The target was the DUF6907 domain-containing protein from Streptomyces.

Target sequence: MQDPIRSITLPTIDHGDVTIPEPSWCAGHAHHDPQAVRDDLVHVGPMQLLIVDEWRLGIAFLFYAPYSGQQQPRAAVHLDYGSGHAGLIPADLYALAAAMDGGADKVRALADQLAAILAGGAR

Starting minibinder sequence: SKKAKINYGIRMLVILLAYYLQGDRSPRNVAKIIKVLNKLKEVVDDPIELSYLDRMIEILEIGDPKYDDELSRLETEFIQRALDN

However plausible they look, all structures and binding effects here were computed, not measured.

## Step 1: positions 5 and 72

For K to Y at position 5 and S to A at position 72, predicted binding to the target was steady. In binder helix 1, the tyrosine lay against target H31 as the lysine had. Position 72, in helix 4, had no lasting contact with either side chain. The starting sequence remained the working design.

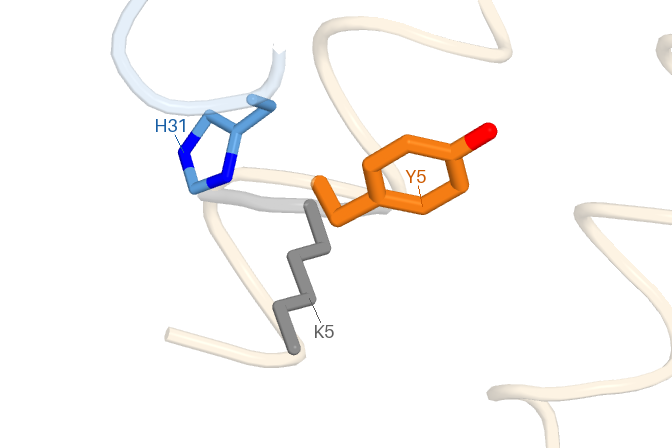
K to Y at position 5 beside target H31, with the old side chain gray, the new one orange and target residues blue. Dashes in these pictures mark polar contacts in a single prediction; the text follows the consensus of the predictions, so the two can differ.

## Step 2: positions 11 and 19

With R to K at position 11 and Y to Q at position 19, modelled target engagement was comparable to the working design. In binder helix 1, K11 kept the arginine's hydrogen bond to the target G45 backbone and its packing on V44 and F61, but not M47. Binder Q19 gave up the tyrosine's contact with target F63. The two lost contacts appeared dispensable here, but neither substitution was kept.

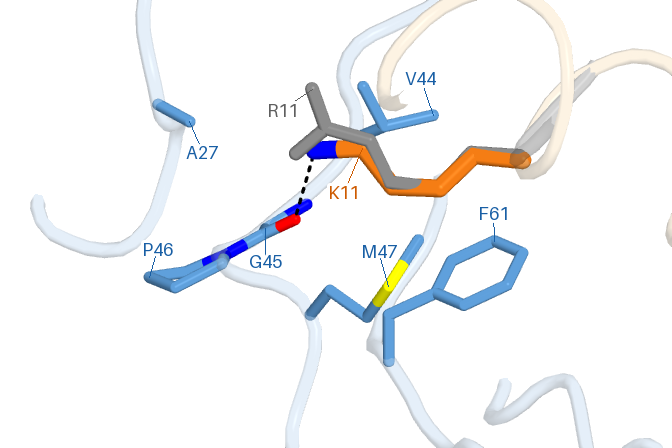
R to K at position 11, with target V44, G45, M47 and F61.

## Step 3: positions 14 and 76

V to G at position 14 with T to I at position 76 was predicted to reduce affinity. Binder V14, in helix 1, had rested on target F61 and H78, while T76, in helix 4, had hydrogen-bonded to target H78 and packed against it and D80. The variant could not be placed reliably on the target and was dropped. Glycine removes packing surface and destabilizes helices, and isoleucine has no hydroxyl, so either could have been responsible.

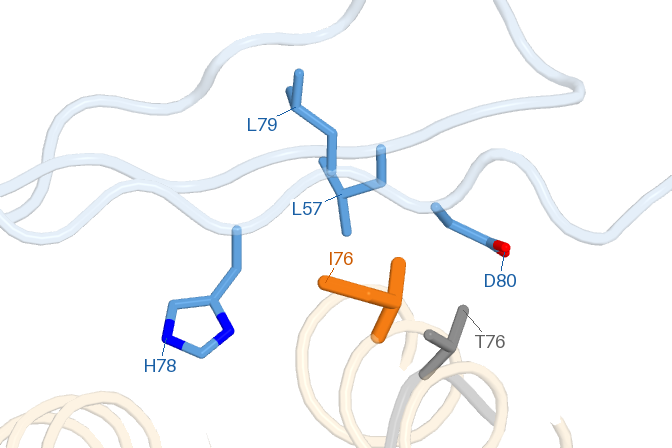
T to I at position 76, with target L57, H78 and D80.

## Step 4: positions 76 and 79

Computationally, the binder carrying T to R at position 76 and I to V at position 79 bound less favorably than the working design. In helix 4, R76 lay on target H78 and Y81 but lacked the threonine's hydrogen bond to H78 and its contact with D80. The smaller V79 still touched target H78. Losing the short hydrogen-bonding side chain was a plausible cause, as in step 3. The pair was discarded.

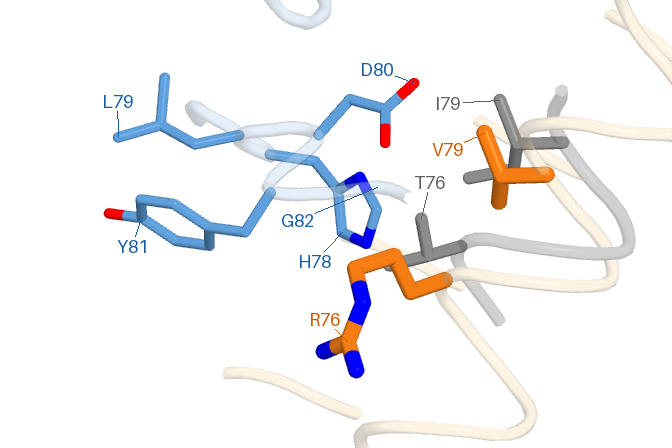
T to R at position 76 and I to V at position 79, with target H78, D80 and Y81.

## Step 5: positions 19 and 35

Changing Y to F at position 19 and K to E at position 35 decreased the binder's predicted affinity. F19 only grazed target F63, where the tyrosine had packed. In binder helix 2, a salt bridge to target D33 gave way to two negative charges side by side. That repulsion may have contributed, even though binder K39 picked up a bridge to the same aspartate. Neither substitution was kept.

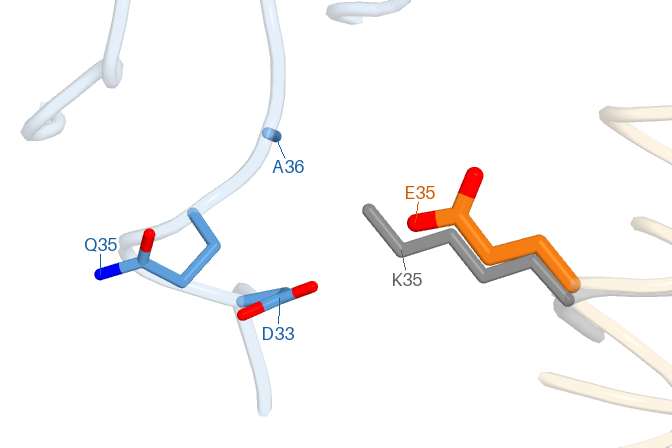
K to E at position 35, with target D33 and Q35.

## Step 6: positions 73 and 75

For R to E at position 73 and E to M at position 75, predicted binding was higher. Both sit in binder helix 4. R73 had made no lasting contact, and E73 only brushed target G82. M75 lay against target H78 as the glutamate had, perhaps offering the ring a better, uncharged surface. Binder T76 stopped packing on that histidine and Q80 lost a backbone hydrogen bond to target R56, so the contacts did not clearly explain the gain. This became the working design.

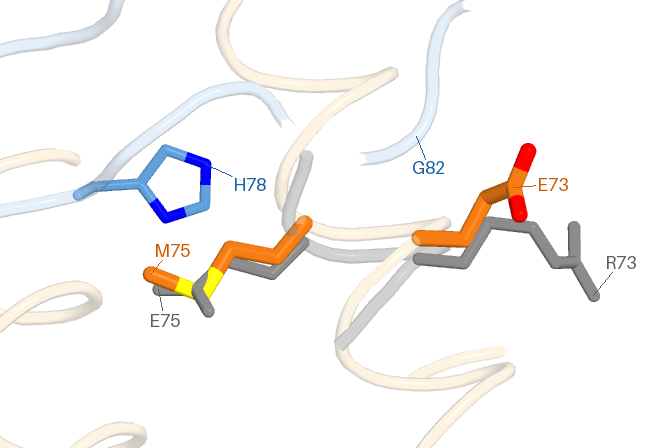
E to M at position 75 and R to E at position 73, with target H78 and G82.

## Step 7: positions 5 and 11

With K to R at position 5 and R to K at position 11, modelled target engagement was reduced. Both helix 1 positions kept their charge and partners: target H31 for R5, and target V44, M47, F61 and the G45 backbone for K11. Binder M12 lost contact with target V44, which seemed too little to explain the decline. The working design stood.

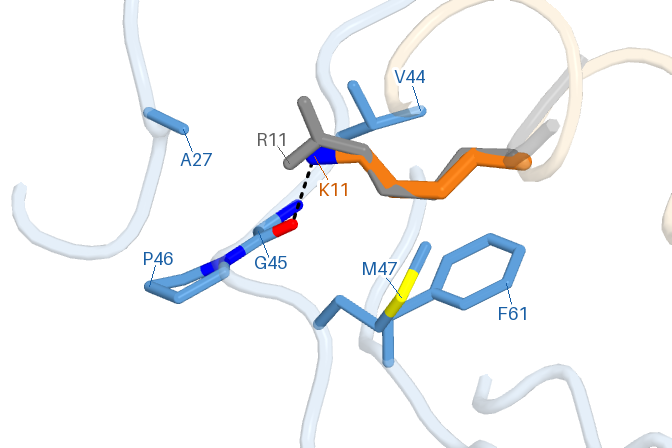
R to K at position 11, with target V44, G45, M47 and F61.

## Step 8: positions 72 and 80

S to N at position 72 with Q to R at position 80 was predicted to reduce affinity. Binder N72 gained a faint contact with target H78. Further along helix 4, Q80 had hydrogen-bonded to target D80 and S83. The arginine kept the S83 bond, formed a salt bridge with D80, and added packing and a backbone hydrogen bond with target R56. These attractive-looking contacts did not account for the result, and the pair was dropped.

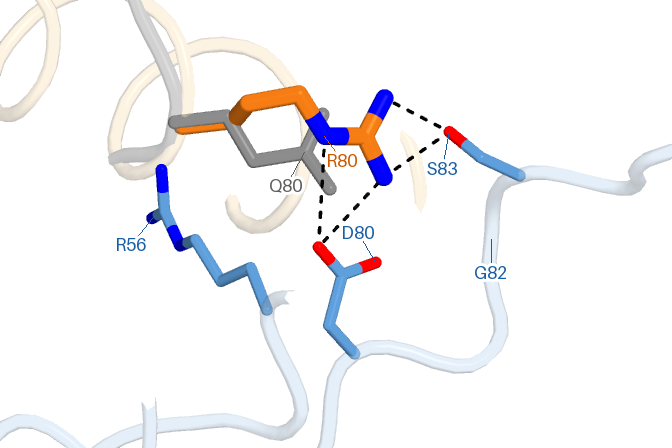
Q to R at position 80, with target R56, D80 and S83.

## Step 9: positions 15 and 80

Computationally, the binder carrying I to M at position 15 and Q to R at position 80 bound more favorably than the working design. In helix 1, the longer, flexible M15 kept target F61 and F63 and also reached V42. Binder R80 left the glutamine's partners for a target loop, packing on E54 and hydrogen-bonding to the backbone of D53 and W55.

Helix 4 changed its hold: T76 and I79 met target L57, and T76 hydrogen-bonded to target D80. In exchange, binder I79, L83 and D84 lost target H78, M47 and R56, respectively. The contrast with step 8 suggested that the arginine's value, if any, depended on its surroundings. Both substitutions entered the working design.

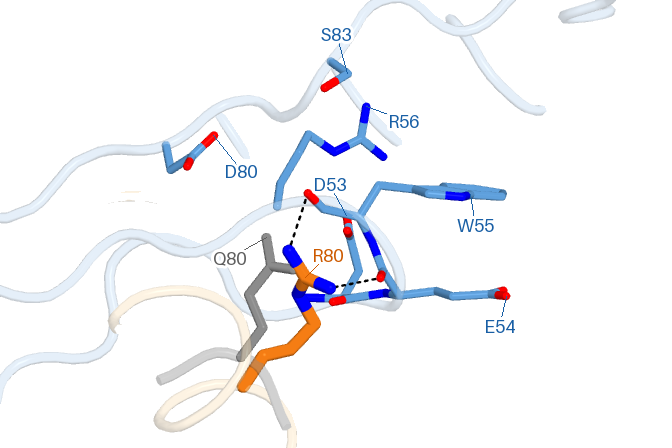
Q to R at position 80, with target D53, E54, W55 and D80.

## Step 10: positions 4 and 72

Changing A to D at position 4 and S to N at position 72 decreased predicted affinity. Before and after, position 4 in helix 1 only skimmed target H31, and position 72 only skimmed target H78. The clearer differences lay elsewhere. Binder T76 and I79 left target L57, and T76 lost its bond to target D80. A bridge from binder R80 to that aspartate and renewed packing of binder L83 on target M47 apparently did not compensate. The pair was not kept.

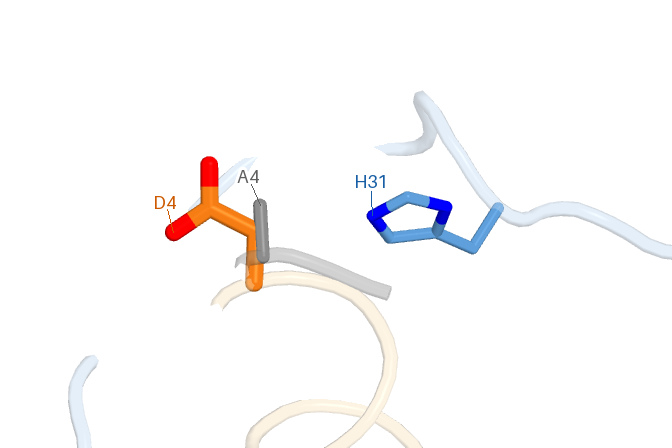
A to D at position 4, with target H31.

## Step 11: positions 32 and 80

For K to A at position 32 and R to E at position 80, predicted binding was much lower. In binder helix 2, alanine lost the lysine's packing and salt bridge with target D40. Binder E80 lost the hold on target D53 through W55, making only a backbone hydrogen bond with R56, and helix 4 again left target L57. Removing two positive charges beside acidic target patches probably hurt, though their shares could not be separated. The working design stood.

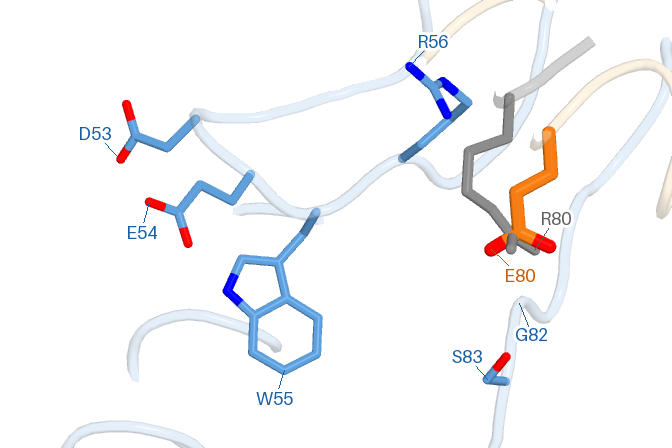
R to E at position 80, with target D53, E54, W55 and R56.

## Step 12: positions 39 and 72

With K to S at position 39 and S to N at position 72, modelled target engagement improved. In binder helix 2, serine gave up the lysine's marginal contact with target D33. N72 lightly touched target D80 as well as H78, and binder L83 regained target M47. These small changes explained little, and N72 had also appeared in two unfavorable pairs, so it could not be credited alone. Both substitutions were carried forward.

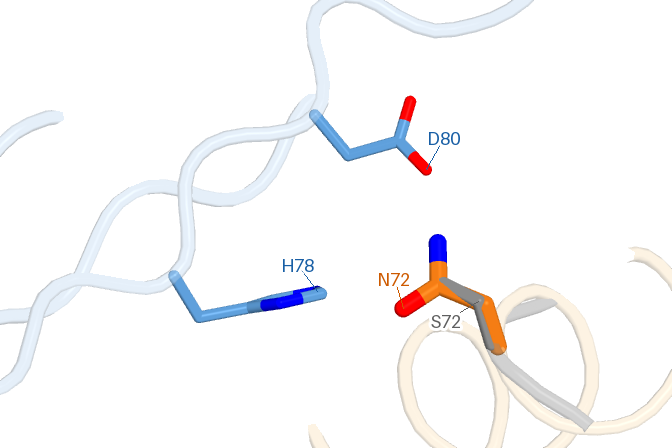
S to N at position 72, with target H78 and D80.

## Step 13: positions 4 and 19

A to D at position 4 with Y to F at position 19 was predicted to reduce affinity sharply. Binder D4 pressed closer to target H31 than alanine had, and F19 still packed on target F63. Away from these helix 1 sites, binder T76 and I79 lost target L57, and T76 lost its bond to target D80. As in step 10, this hinted at an indirect effect on how helix 4 sat. Both were discarded.

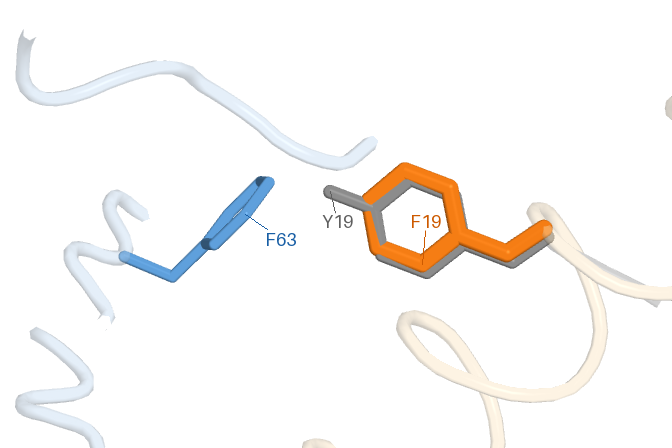
Y to F at position 19, with target F63.

## Step 14: positions 19 and 28

Computationally, the binder carrying Y to M at position 19 and R to N at position 28 bound far less favorably than the working design. M19 maintained contact with target F63, but the short, neutral N28 in helix 2 lost the arginine's salt bridge to target D40. Hydrogen bonds from binder T76 to target D80 and from binder R80 to the target W55 backbone also disappeared. The missing bridge was a likely contributor, and the pair was dropped.

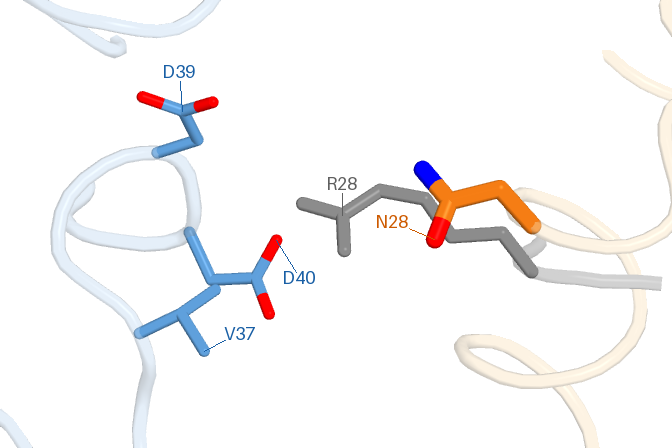
R to N at position 28, with target V37, D39 and D40.

## Step 15: positions 28 and 76

Changing R to W at position 28 and T to L at position 76 greatly decreased predicted affinity. No dependable bound arrangement emerged. Tryptophan could not replace the arginine's salt bridge to target D40, nor leucine the threonine's hydrogen bonds to target H78 and D80. Both binder positions appeared to need specific polar chemistry more than hydrophobic bulk. Neither substitution was kept.

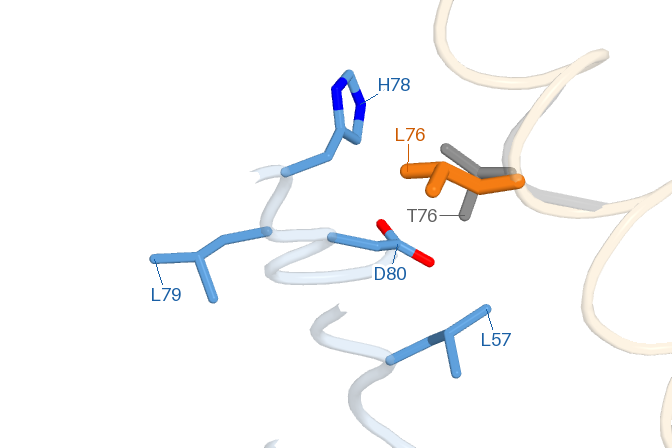
T to L at position 76, with target L57, H78 and D80.

## Step 16: positions 7 and 75

For N to D at position 7 and M to E at position 75, predicted binding was much lower. In binder helix 1, D7 kept only a trace of the asparagine's packing on target M47. E75 still lay on target H78, but the helix 4 contacts with target L57 and the bond from T76 to target D80 were lost. The reversal fitted a preference for methionine at position 75, although the new charge beside nonpolar M47 could also have mattered. The working design stood.

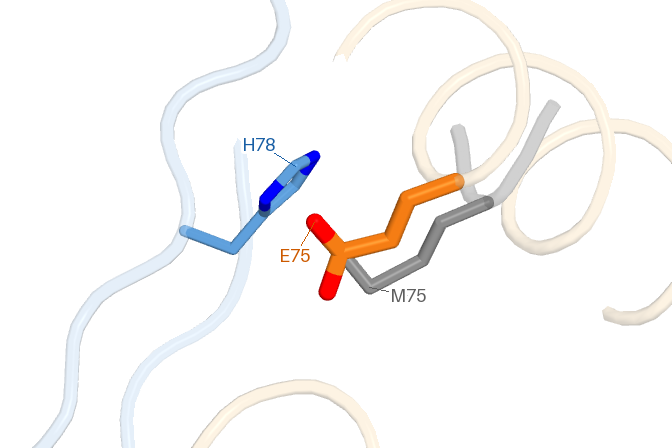
M to E at position 75, with target H78.

## Step 17: positions 35 and 83

With K to Q at position 35 and L to Y at position 83, modelled target engagement was greatly reduced. Binder Q35 exchanged a salt bridge with target D33 for a neutral hydrogen bond. In helix 4, Y83 spread beyond target M47 to L49 and L57, while binder T76 and I79 lost L57. The larger ring may have displaced its neighbors, though they had lost this contact in other variants too. The pair was discarded.

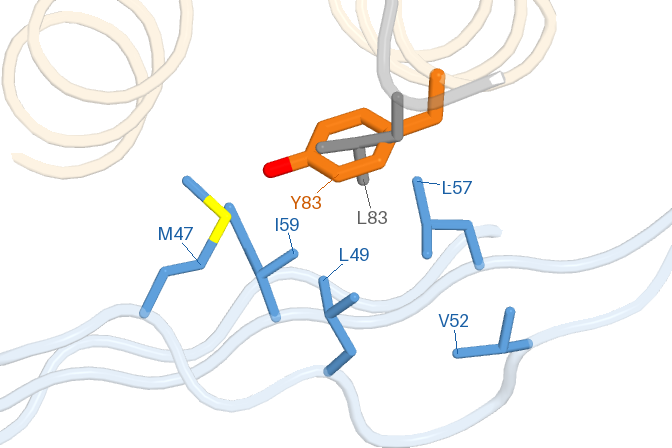
L to Y at position 83, with target M47, L49 and L57.

## Step 18: positions 10 and 15

I to M at position 10 with M to F at position 15 was predicted to reduce affinity sharply. Both helix 1 positions kept their target partners, M47 for M10 and V42, F61 and F63 for F15. However, binder T76 lost its bond to target D80, and binder R80 bridged to that aspartate while losing its E54 packing and W55 bond. The rigid phenyl ring may have fitted less well than methionine and shifted the binder. Neither substitution was kept.

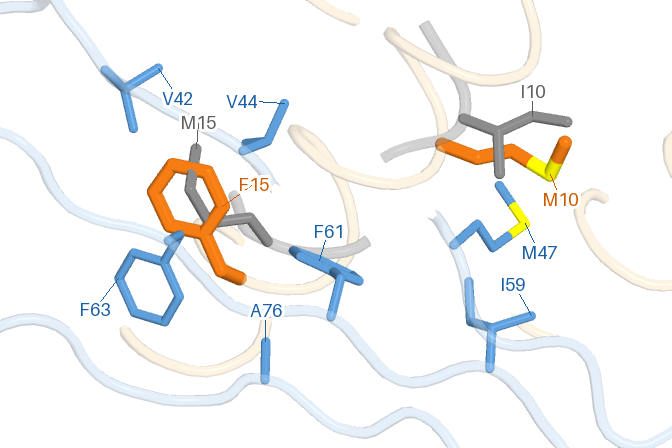
M to F at position 15 and I to M at position 10, with target V42, M47, F61 and F63.

## Step 19: positions 7 and 14

Computationally, the binder carrying N to E at position 7 and V to T at position 14 bound far less favorably than the working design. E7, like the earlier aspartate, only grazed target M47. Binder T14 kept target F61 but traded H78 for I59, and binder I79 moved from target L57 to I59 and H78. Added polarity against these mostly nonpolar residues was a plausible cause. The pair was dropped.

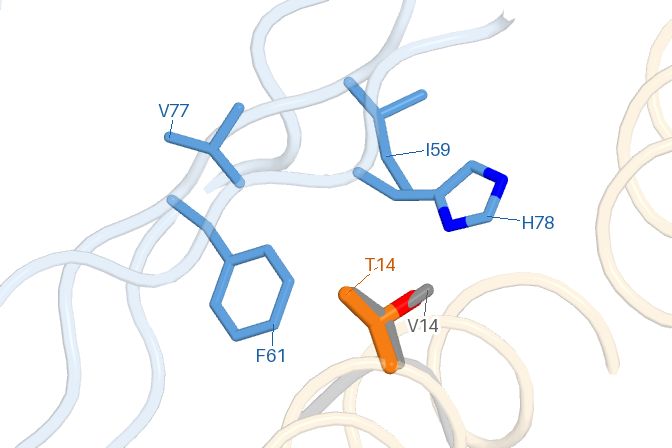
V to T at position 14, with target I59, F61 and H78.

## The resulting design

The best design overall came from step 12. It carried M15, S39, N72, E73, M75 and R80, and was predicted to bind far better than the start, with a confidently modelled interface.

Final sequence: SKKAKINYGIRMLVMLLAYYLQGDRSPRNVAKIIKVLNSLKEVVDDPIELSYLDRMIEILEIGDPKYDDELNELMTEFIRRALDN

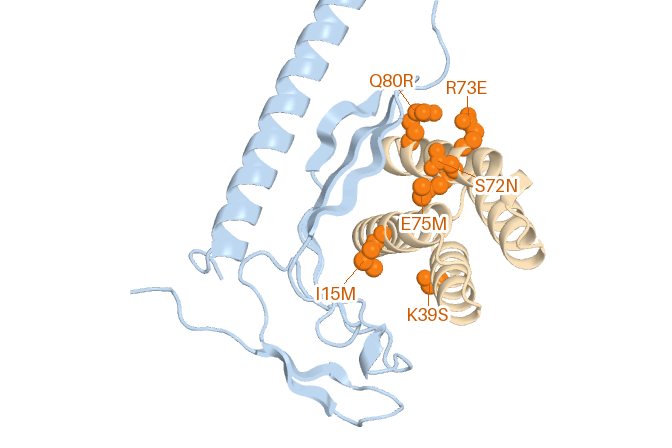
The final complex, with the target pale blue, the binder pale orange and the side chains that differ from the start as orange spheres.

## What the target wanted

Because substitutions came in pairs, each preference was an inference. In binder helix 1, the predictions favored nonpolar side chains against target V42, M47, F61 and F63, namely I10, M12, V14 and a flexible M15. They also favored a neutral residue at position 7 and a basic one at position 11, bonded to the target G45 backbone. In helix 2, they favored positive charges at positions 28 and 32 for target D40, and at position 35 for target D33.

In helix 4, the predictions favored M75 on target H78, a small hydrogen-bonding T76 between target H78 and D80, I79 on target L57, and L83 on target M47. Binder R80 fared best when it engaged the target backbone at D53 and W55. Every variant in which it bridged to target D80 was predicted to bind less well.

The predictions argued against acids at binder positions 4, 7, 35 and 80, glycine or threonine at 14, larger side chains at 76, and aromatic rings at 15 and 83. Extra contacts alone were a poor guide, and the more useful sign was whether helix 4 kept its hold on target L57 and D80.